# A nanobody against Protein hir1, side chain by side chain

The target was Protein hir1 from Mirini, possibly a single domain of it: MKALTVLLCLAGAVATVNTSSLSSVMASPTESEDPELTEQWSQHKDAIMLRLEENDADLKRQYQEQLEKVKSSSGIEKESAQKKADALKLEIQKSELVISRLKNV

The binder, a 119-residue nanobody, started as: QVQLVESGGGMVQPGGSLRLSCAASGFTFSDSDMSWVRRAPGKGPEWVSYIFSEIGFILYADSVKGRFTISRDNAKNTLYLQMNSLKPEDTALYYCAREKLSSPGAFYWGQGTQVTVSS

The two are predicted to dock like this:
Amino acid sequence: MKALTVLLCLAGAVATVNTSSLSSVMASPTESEDPELTEQWSQHKDAIMLRLEENDADLKRQYQEQLEKVKSSSGIEKESAQKKADALKLEIQKSELVISRLKNV
Amino acid sequence: QVQLVESGGGMVQPGGSLRLSCAASGFTFSDSDMSWVRRAPGKGPEWVSYIFSEIGFILYADSVKGRFTISRDNAKNTLYLQMNSLKPEDTALYYCAREKLSSPGAFYWGQGTQVTVSS
């Protein structure tokens, strides 16, 4: 129930109520007829894409810096740079996957 | 019947900390991109942080980077937001959201949990 007794929203009650309007709305509204929300949602979507692309470019720059350190270092410094490069490579792969998925909408 | 129930909000002084939780049900949580969104009084929604399903890839808004940490526990179907070094401008209603950035469909918000940062 729901209805049990919690009369918060319910009515659920359920059985006596015409459910055409209540039961068709099962979750918090996310797409709405609110023009302000719709406009701000579109703006945030574009901003998120820009930030993803900027972050991707920065990860690639850092990766190349670590590759140069691997090439020019030895011992513990070389090993540390290689571990950082490996972690950055994984992050770039994740970033590219997310960007590719979102661009193919 | 997607459900998202936020909790953990409250009143706190500047510099304080809070940890928000979001209990999720009605969908495959581990496959979903999730986010925290906040709405300050008199303003539109502002995305705070995203966590993408690709092995937890994470993105933060510049205004919270370094202070907030998003995380998820797929075994508990729970999303978290650890908020440190809180400022008065962090005062807002915080929503947990299931994101649909990549498809033409609705995304879902919870009811929100209020965070108030003031002396």

Numbering is sequential along each chain and follows no antibody scheme. Every structure here was predicted and every binding outcome inferred from those models, with nothing measured.

The site lay mainly on two helical stretches of the target. One ran from Leu37 to Asn55 and presented Trp41, His44, Ile48 and Leu52. The other ran from Glu91 to Leu102, with Val98 between the positive charges of Lys94 and Arg101. Target loops around Thr30 and Val105 completed the surface. The nanobody laid framework residues against the first stretch, while CDR2 and CDR3 each reached both.

## CDR3 near the target's C-terminus

Round 1 made the mutation Ser102→Thr in the starting binder, whose serine rested against target Val105. The modelled interaction was essentially unchanged, and the start remained the running best. Threonine met the same valine, so its extra methyl group apparently added little.

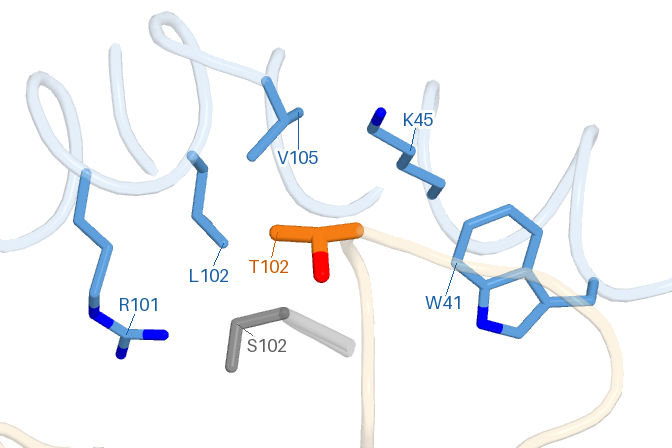
Binder Ser102→Thr beside target Trp41, Arg101, Leu102 and Val105, with the old side chain gray, the new one orange and the target's residues blue. Each close-up shows one of several predicted models, with close polar atoms joined by dashes; some don't hold up in repeat predictions, and the text doesn't count them.

Round 2 paired Leu101→Met with Tyr108→Leu. The leucine had touched target Lys45 and Leu102, and the tyrosine target Thr30. The pair was predicted to be neutral and was not kept. Methionine reached target Trp41, Ile48 and Leu102, while the new leucine met target Glu31, which suggests a roughly even exchange of contacts.

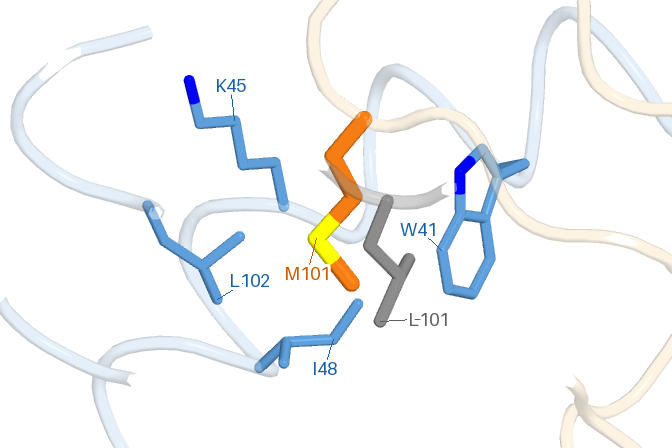
Binder Leu101→Met among target Trp41, Lys45, Ile48 and Leu102.

## CDR2 across the helices

Round 3 combined Phe57→Trp with Glu99→Gln in CDR3. The phenylalanine had lain along target Lys94, Ser95 and Val98, whereas the glutamate had no consistent partner. This variant was predicted to bind worse. It could not be placed reliably on the target, so there were no contacts to show which mutation was responsible.

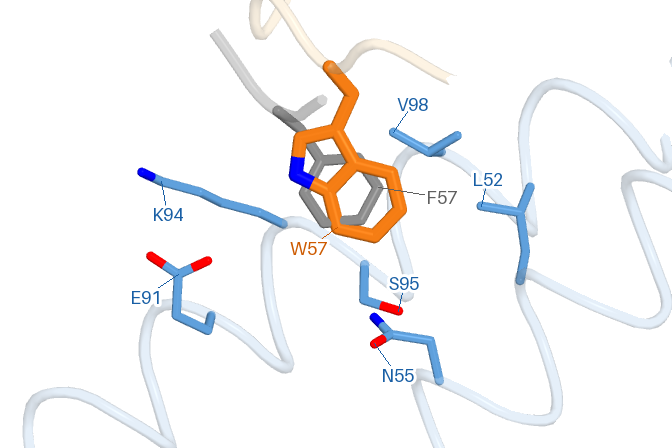
Binder Phe57→Trp near target Leu52, Lys94, Ser95 and Val98.

In round 4, Glu54→Val replaced a binder side chain that leaned on target Val98 and formed a salt bridge with target Arg101. The modelled interaction got weaker. No dependable pose emerged, but valine cannot pair with arginine's charge, making loss of the bridge a likely cause.

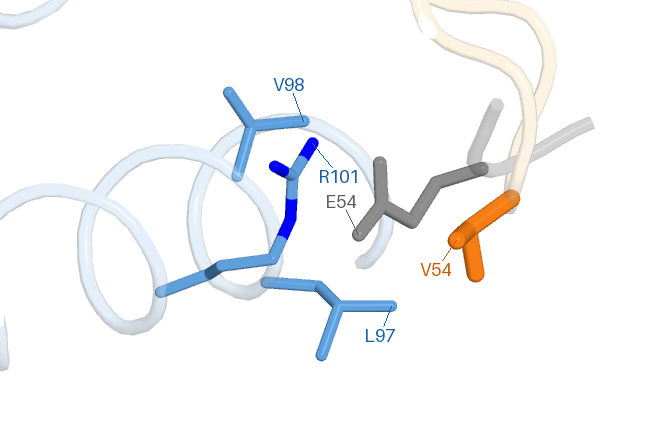
Binder Glu54→Val, laid onto the earlier design's pose, with target Leu97, Val98 and Arg101.

Round 5 introduced Phe52→Trp and Leu59→Met. Both original side chains had touched target Leu52, and the phenylalanine also reached target Val98. The combination was predicted to be deleterious, leaving the start as the running best. The binder's placement became uncertain, and the effects of the two mutations could not be separated.

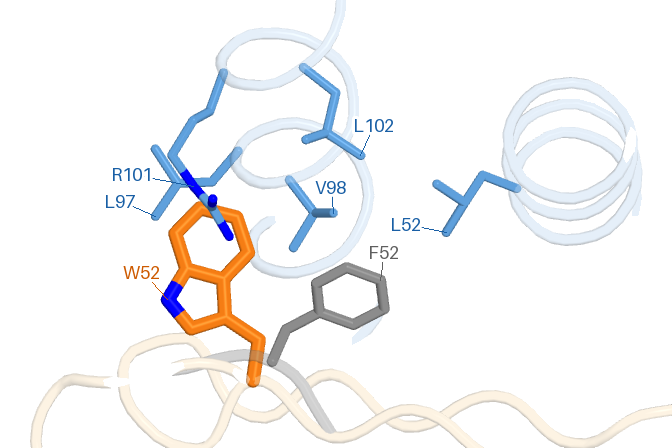
Binder Phe52→Trp, superposed on the earlier pose, near target Leu52, Val98 and Arg101.

## CDR1 and CDR3 around target Trp41

Round 6 brought in Ser32→Tyr and Glu99→Met, at two binder positions that had held no stable contact. The variant was predicted to bind far better and became the running best.

In a shifted pose, the tyrosine hydrogen-bonded to target Ser28, Thr30 and Glu31, and the methionine settled among target Trp41, His44, Lys45 and Ile48. Binder Phe27, Val37 and Trp47 gained contacts with target Thr30, His44 and Arg51, respectively, although binder Asp33 lost its salt bridge to target Arg101. A flexible nonpolar chain probably suited this helical surface better than a carboxylate, which is costly to bury, while tyrosine could span a gap that serine could not. Neither mutation can be credited alone.

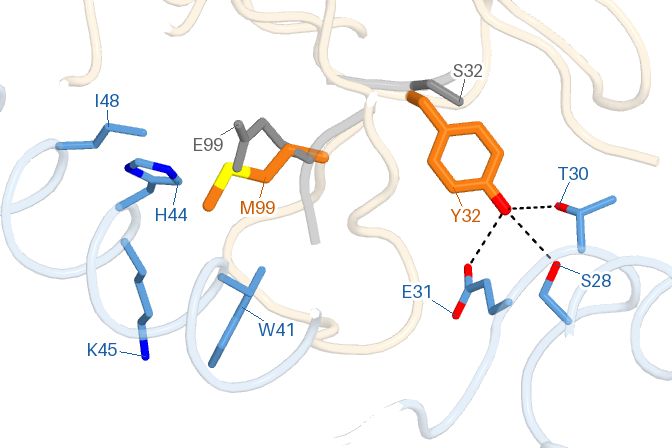
Binder Glu99→Met and Ser32→Tyr with target Ser28, Thr30, Glu31, Trp41, His44, Lys45 and Ile48, the old binder laid onto the new pose.

Round 7 tested Ser103→Glu, where the binder's serine had made a hydrogen bond to target Glu31 and a backbone hydrogen bond to target Trp41. The mutant was predicted to bind worse. Glutamate only grazed that tryptophan, and binder Phe27, Tyr32 and Arg98 lost contacts with target Thr30 and Glu31. A longer, negative side chain was plausibly a poor neighbour for this acidic loop.

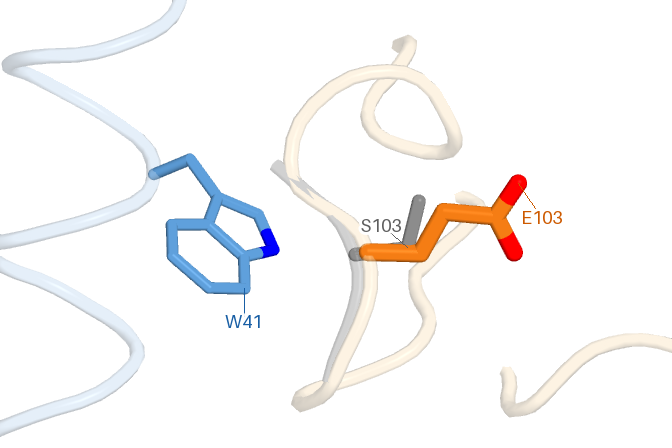
Binder Ser103→Glu beside target Trp41, with the old binder laid onto the new pose.

## CDR2 and CDR3 from target Lys94 to Val105

Round 8 made Glu54→Asp and Phe57→Asp. In the running best, the glutamate paired with target Arg101 and the ring covered target Leu52, Lys94 and Ser95. The modelled interaction got much weaker. Binder Asp54 kept the salt bridge, but Asp57 merely brushed target Val98, and binder Ile55 and Leu59 lost packing. Replacing a broad nonpolar ring with a small charge seems the likelier cause, though it was not tested alone.

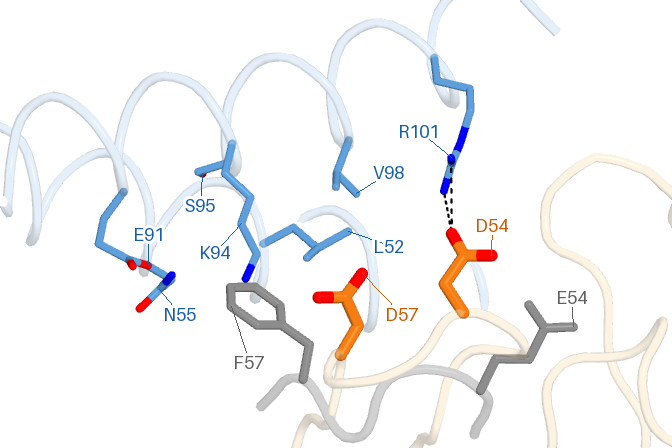
Binder Phe57→Asp and Glu54→Asp facing target Leu52, Lys94, Ser95, Val98 and Arg101.

Round 9 joined Ser102→Thr to Pro104→Arg. The serine had been in marginal contact with target Trp41 and Val105, and the proline had sat against that same tryptophan. Together they were predicted to be strongly deleterious, and no trustworthy pose was obtained. Since the threonine had been neutral earlier, suspicion falls on exchanging a compact, loop-stiffening proline for a long, charged arginine.

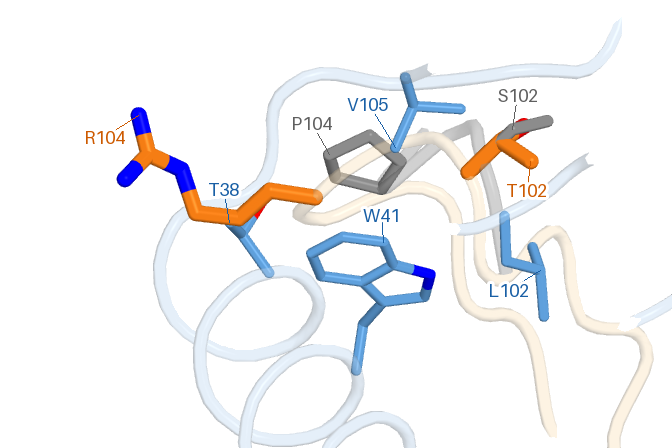
Binder Ser102→Thr and Pro104→Arg, overlaid on the earlier pose, with target Thr38, Trp41, Leu102 and Val105.

In round 10, Gly56→Asp added a side chain at a binder position with no regular target partner. The design was predicted to bind better and took over as the running best. The aspartate formed both a salt bridge and a backbone hydrogen bond with target Lys94, while binder Ile55 gained packing against target Val98. The benefit probably came from giving the lysine's charge a partner.

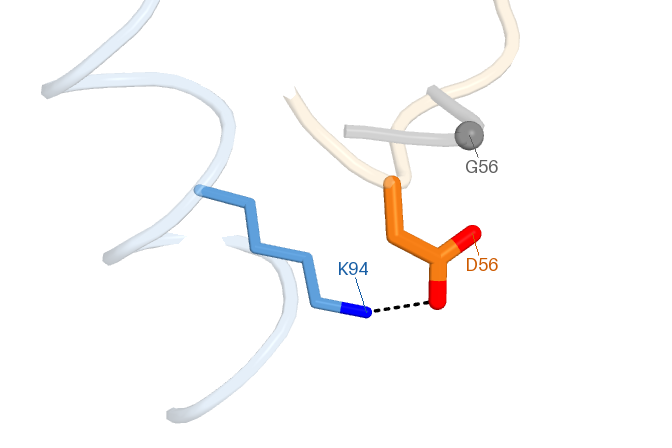
Binder Gly56→Asp next to target Lys94.

Round 11 combined Phe52→Trp and Ser102→Thr. The phenylalanine had spanned target Leu52 and Val98, and the serine had just skimmed target Trp41. The modelled interaction got stronger, and both mutations were carried forward. Tryptophan kept the same two partners, perhaps covering them more fully, and threonine rested on target Val105. Neither had helped in earlier combinations, so their value seems to have depended on the surrounding sequence, and their separate shares here are unknown.

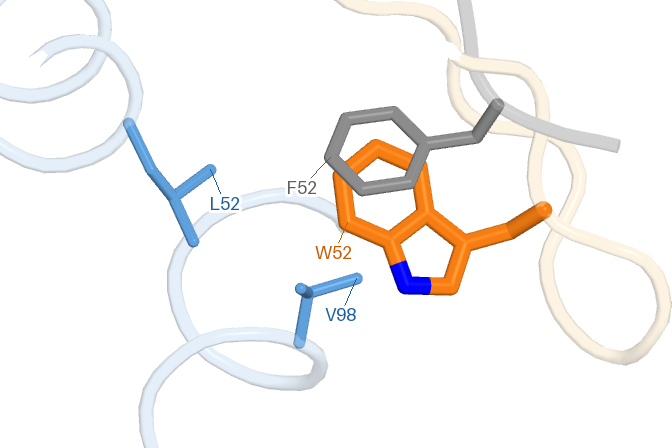
Binder Phe52→Trp with target Leu52 and Val98.

## The Trp41 face and its neighbouring loop

Round 12 made Met99→Phe along with the reversion Thr102→Ser. The methionine had contacted target Trp41, His44, Lys45 and Ile48, and the threonine target Val105. This design was predicted to bind far worse. Of the methionine's partners, phenylalanine retained only the tryptophan, and serine hardly reached the valine. The pose shifted, taking binder Val2 and Phe27 off target Thr30 and bringing binder Asp62 near the like charge of target Glu54. A rigid ring may have been unable to follow the surface as methionine did, although the reversion could also have contributed.

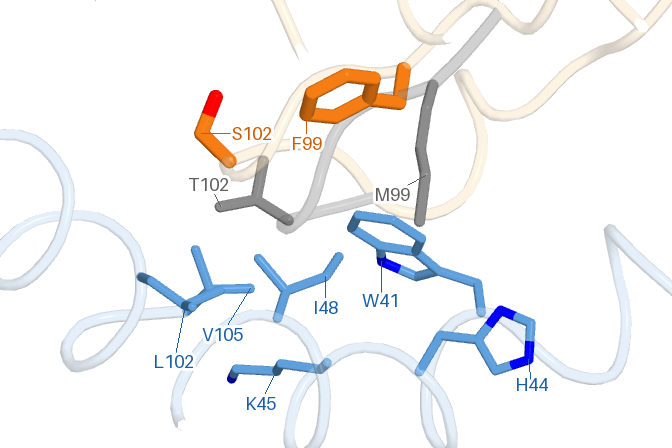
Binder Met99→Phe and Thr102→Ser with target Trp41, His44, Lys45, Ile48 and Val105.

Round 13 paired Tyr32→Gln with Lys100→Gly. The tyrosine had hydrogen-bonded to target Glu31, and the lysine's backbone to target Trp41. The modelled interaction weakened sharply. Glycine preserved the backbone bond, but glutamine found no lasting partner, and the binder again shifted and lost packing on target Thr30. Removing the tyrosine may have released the target loop, while glycine may have loosened CDR3.

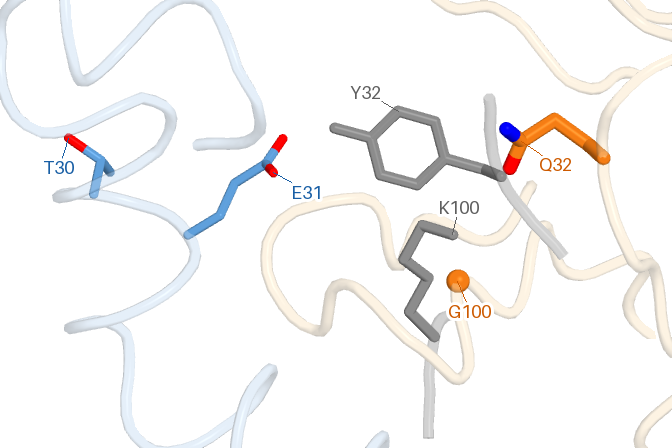
Binder Lys100→Gly and Tyr32→Gln, shown with target Thr30 and Glu31.

## The CDR2 patch around target Val98

In round 14, Ile55→Glu changed a binder residue nestled among target Lys94, Leu97, Val98 and Arg101. The mutation was predicted to be deleterious. Glutamate still touched the valine and formed a salt bridge with the arginine, but gave up the other packing. With binder Glu54 already paired to that arginine, another acid was probably worth less than the nonpolar contact it displaced.

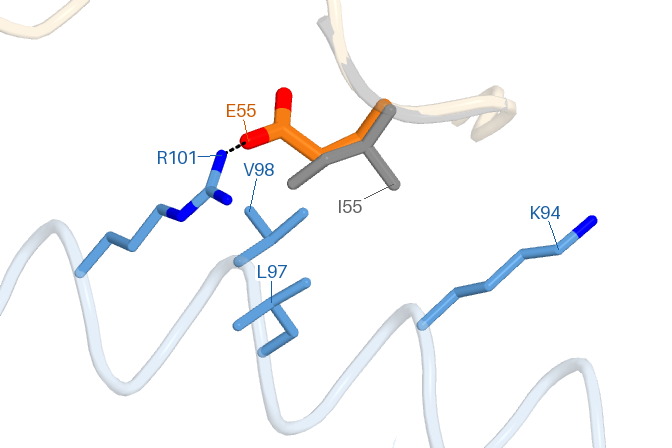
Binder Ile55→Glu among target Lys94, Leu97, Val98 and Arg101.

Round 15 introduced Asp56→Asn together with Pro104→Met in CDR3. The aspartate had held target Lys94 by a salt bridge and a backbone hydrogen bond, and the proline had lain on target Trp41. The variant was predicted to bind much worse. Asparagine kept only the backbone bond. Methionine reached target Ser32, Thr38 and Trp41, but the pose moved, and binder Val2, Phe27 and Tyr32 lost contacts with target Thr30 and Glu31. The missing charge and an altered CDR3 shape could both have mattered.

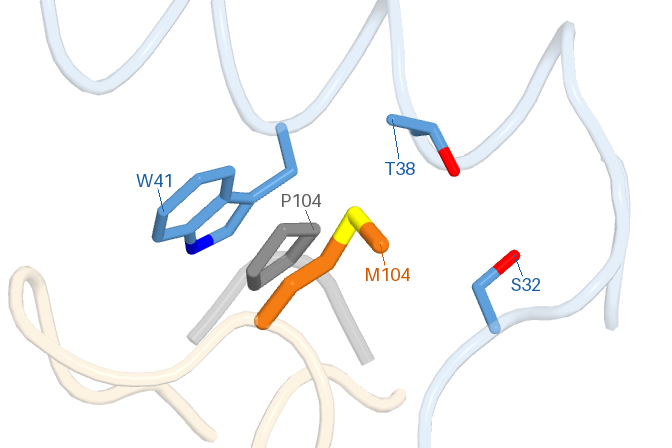
Binder Pro104→Met beside target Ser32, Thr38 and Trp41.

Round 16 made Trp52→Phe and Phe57→Val. The tryptophan had bridged target Leu52 and Val98, and the phenylalanine had covered target Lys94, Ser95 and Val98. The modelled interaction got weaker. Binder position 52 lost target Leu52, and position 57 lost target Ser95. Elsewhere, binder Leu101 gained target Met49, but binder Leu59 and Lys65 let go of target Arg51 and Asn55, respectively. The smaller side chains presumably filled the space across the helices less well.

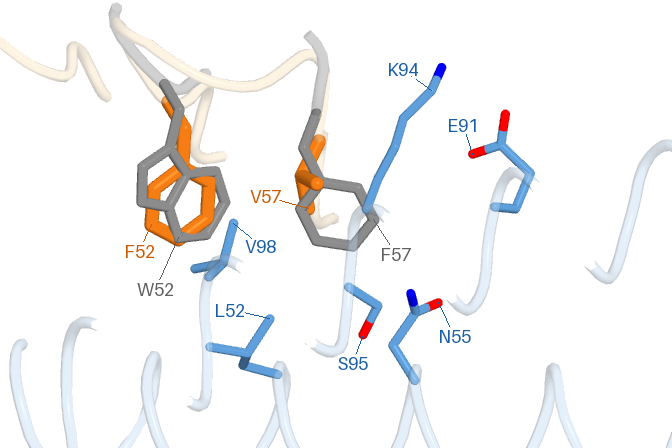
Binder Phe57→Val and Trp52→Phe facing target Leu52, Asn55, Lys94, Ser95 and Val98.

## Side chains around target Ile48

Round 17 combined Tyr32→Gly and Leu101→Val. The tyrosine had bonded to target Glu31, while the leucine had touched target Lys45, Ile48 and Leu102. The pair was predicted to be highly deleterious. The binder adopted a different pose, with glycine only glancing off target Arg101 and valine making no consistent contact. Shortening both side chains probably removed supports that had set its orientation.

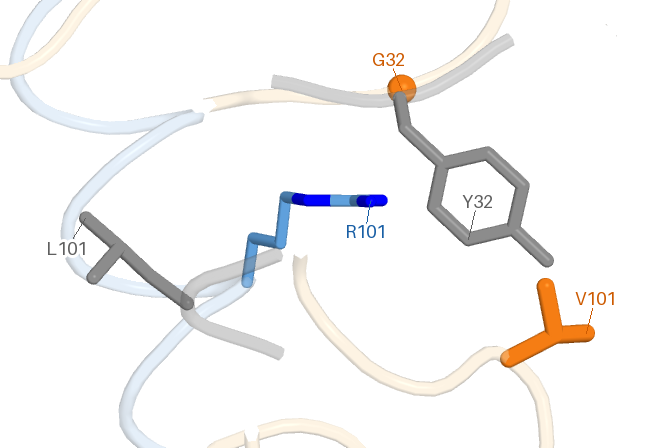
Binder Leu101→Val and Tyr32→Gly with target Arg101, the old binder superposed on the new pose.

In round 18, Phe57→Val came with Met99→Tyr. The phenylalanine had rested on target Lys94, Ser95 and Val98, and the methionine on target Trp41, His44, Lys45 and Ile48. The result was predicted to bind far worse. Without a reliable pose, contacts could not explain it. Both this and round 12 would fit a poor tolerance for rings at binder position 99, though each included a second mutation.

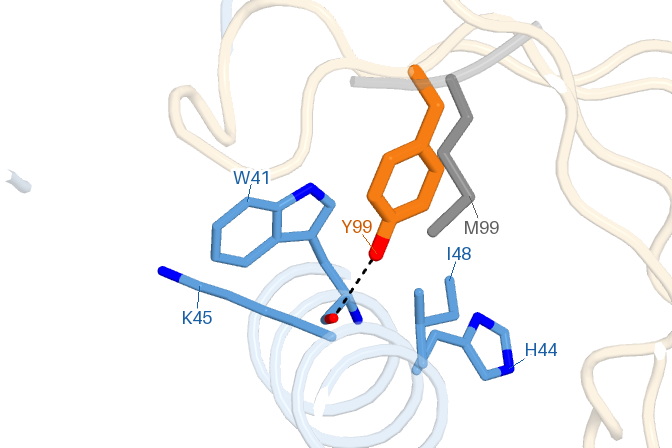
Binder Met99→Tyr near target Trp41, His44, Lys45 and Ile48.

Round 19 made Tyr50→Arg and Arg98→Lys. The tyrosine had leaned on target Ile48, and binder Arg98 had hydrogen-bonded to both the backbone and side chain of target Thr30. The modelled interaction became far weaker. In a shifted pose, the new arginine met target Trp41, the lysine had no steady partner, and binder Val2, Phe27 and Tyr32 lost their loop contacts. Lysine keeps arginine's charge but lacks its forked hydrogen-bonding group, and a charge near target Ile48 may also have been unfavorable.

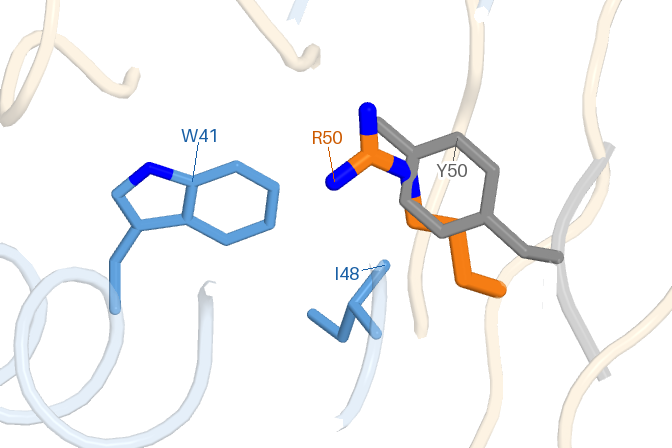
Binder Tyr50→Arg with target Trp41 and Ile48.

## The whole interface

The best design overall was that of round 11, which was predicted to bind far better than the start. It carried Ser32→Tyr, Phe52→Trp, Gly56→Asp, Glu99→Met and Ser102→Thr.

Its sequence was: QVQLVESGGGMVQPGGSLRLSCAASGFTFSDYDMSWVRRAPGKGPEWVSYIWSEIDFILYADSVKGRFTISRDNAKNTLYLQMNSLKPEDTALYYCARMKLTSPGAFYWGQGTQVTVSS

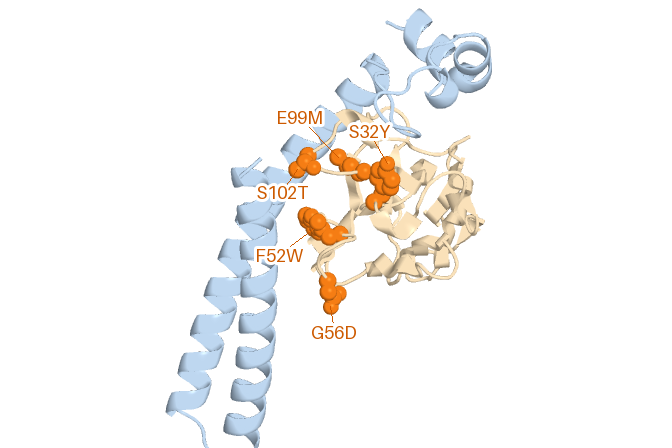
The whole final complex, with the target pale blue, the binder pale orange and the side chains that differ from the start as orange spheres.

The predictions favor a binder that covers both helices with nonpolar side chains. Against the target's Trp41 to Ile48 face, that means a flexible methionine at binder position 99, supported by binder Tyr50, Leu101 and Pro104. Around target Leu52 and Val98, it means large aromatics at binder positions 52 and 57, here tryptophan and phenylalanine, with isoleucine at 55. Threonine at binder position 102 suits target Val105, though it showed no benefit alone.

Around this packing, the models favor specific polar partners: acids at binder positions 54 and 56 for target Arg101 and Lys94, and binder Tyr32, Arg98 and Ser103 for the target loop at Thr30 and Glu31. Lost contact with that loop accompanied many of the largest predicted setbacks.

Single mutations argue against valine at binder position 54 and glutamate at 55 or 103. With less certainty, paired mutations argue against rings at 99, smaller side chains at 32, 57 or 101, and replacing binder Tyr50, Arg98 or Pro104. The predictions favor adding a charge where it meets an opposite one and leaves the existing packing intact.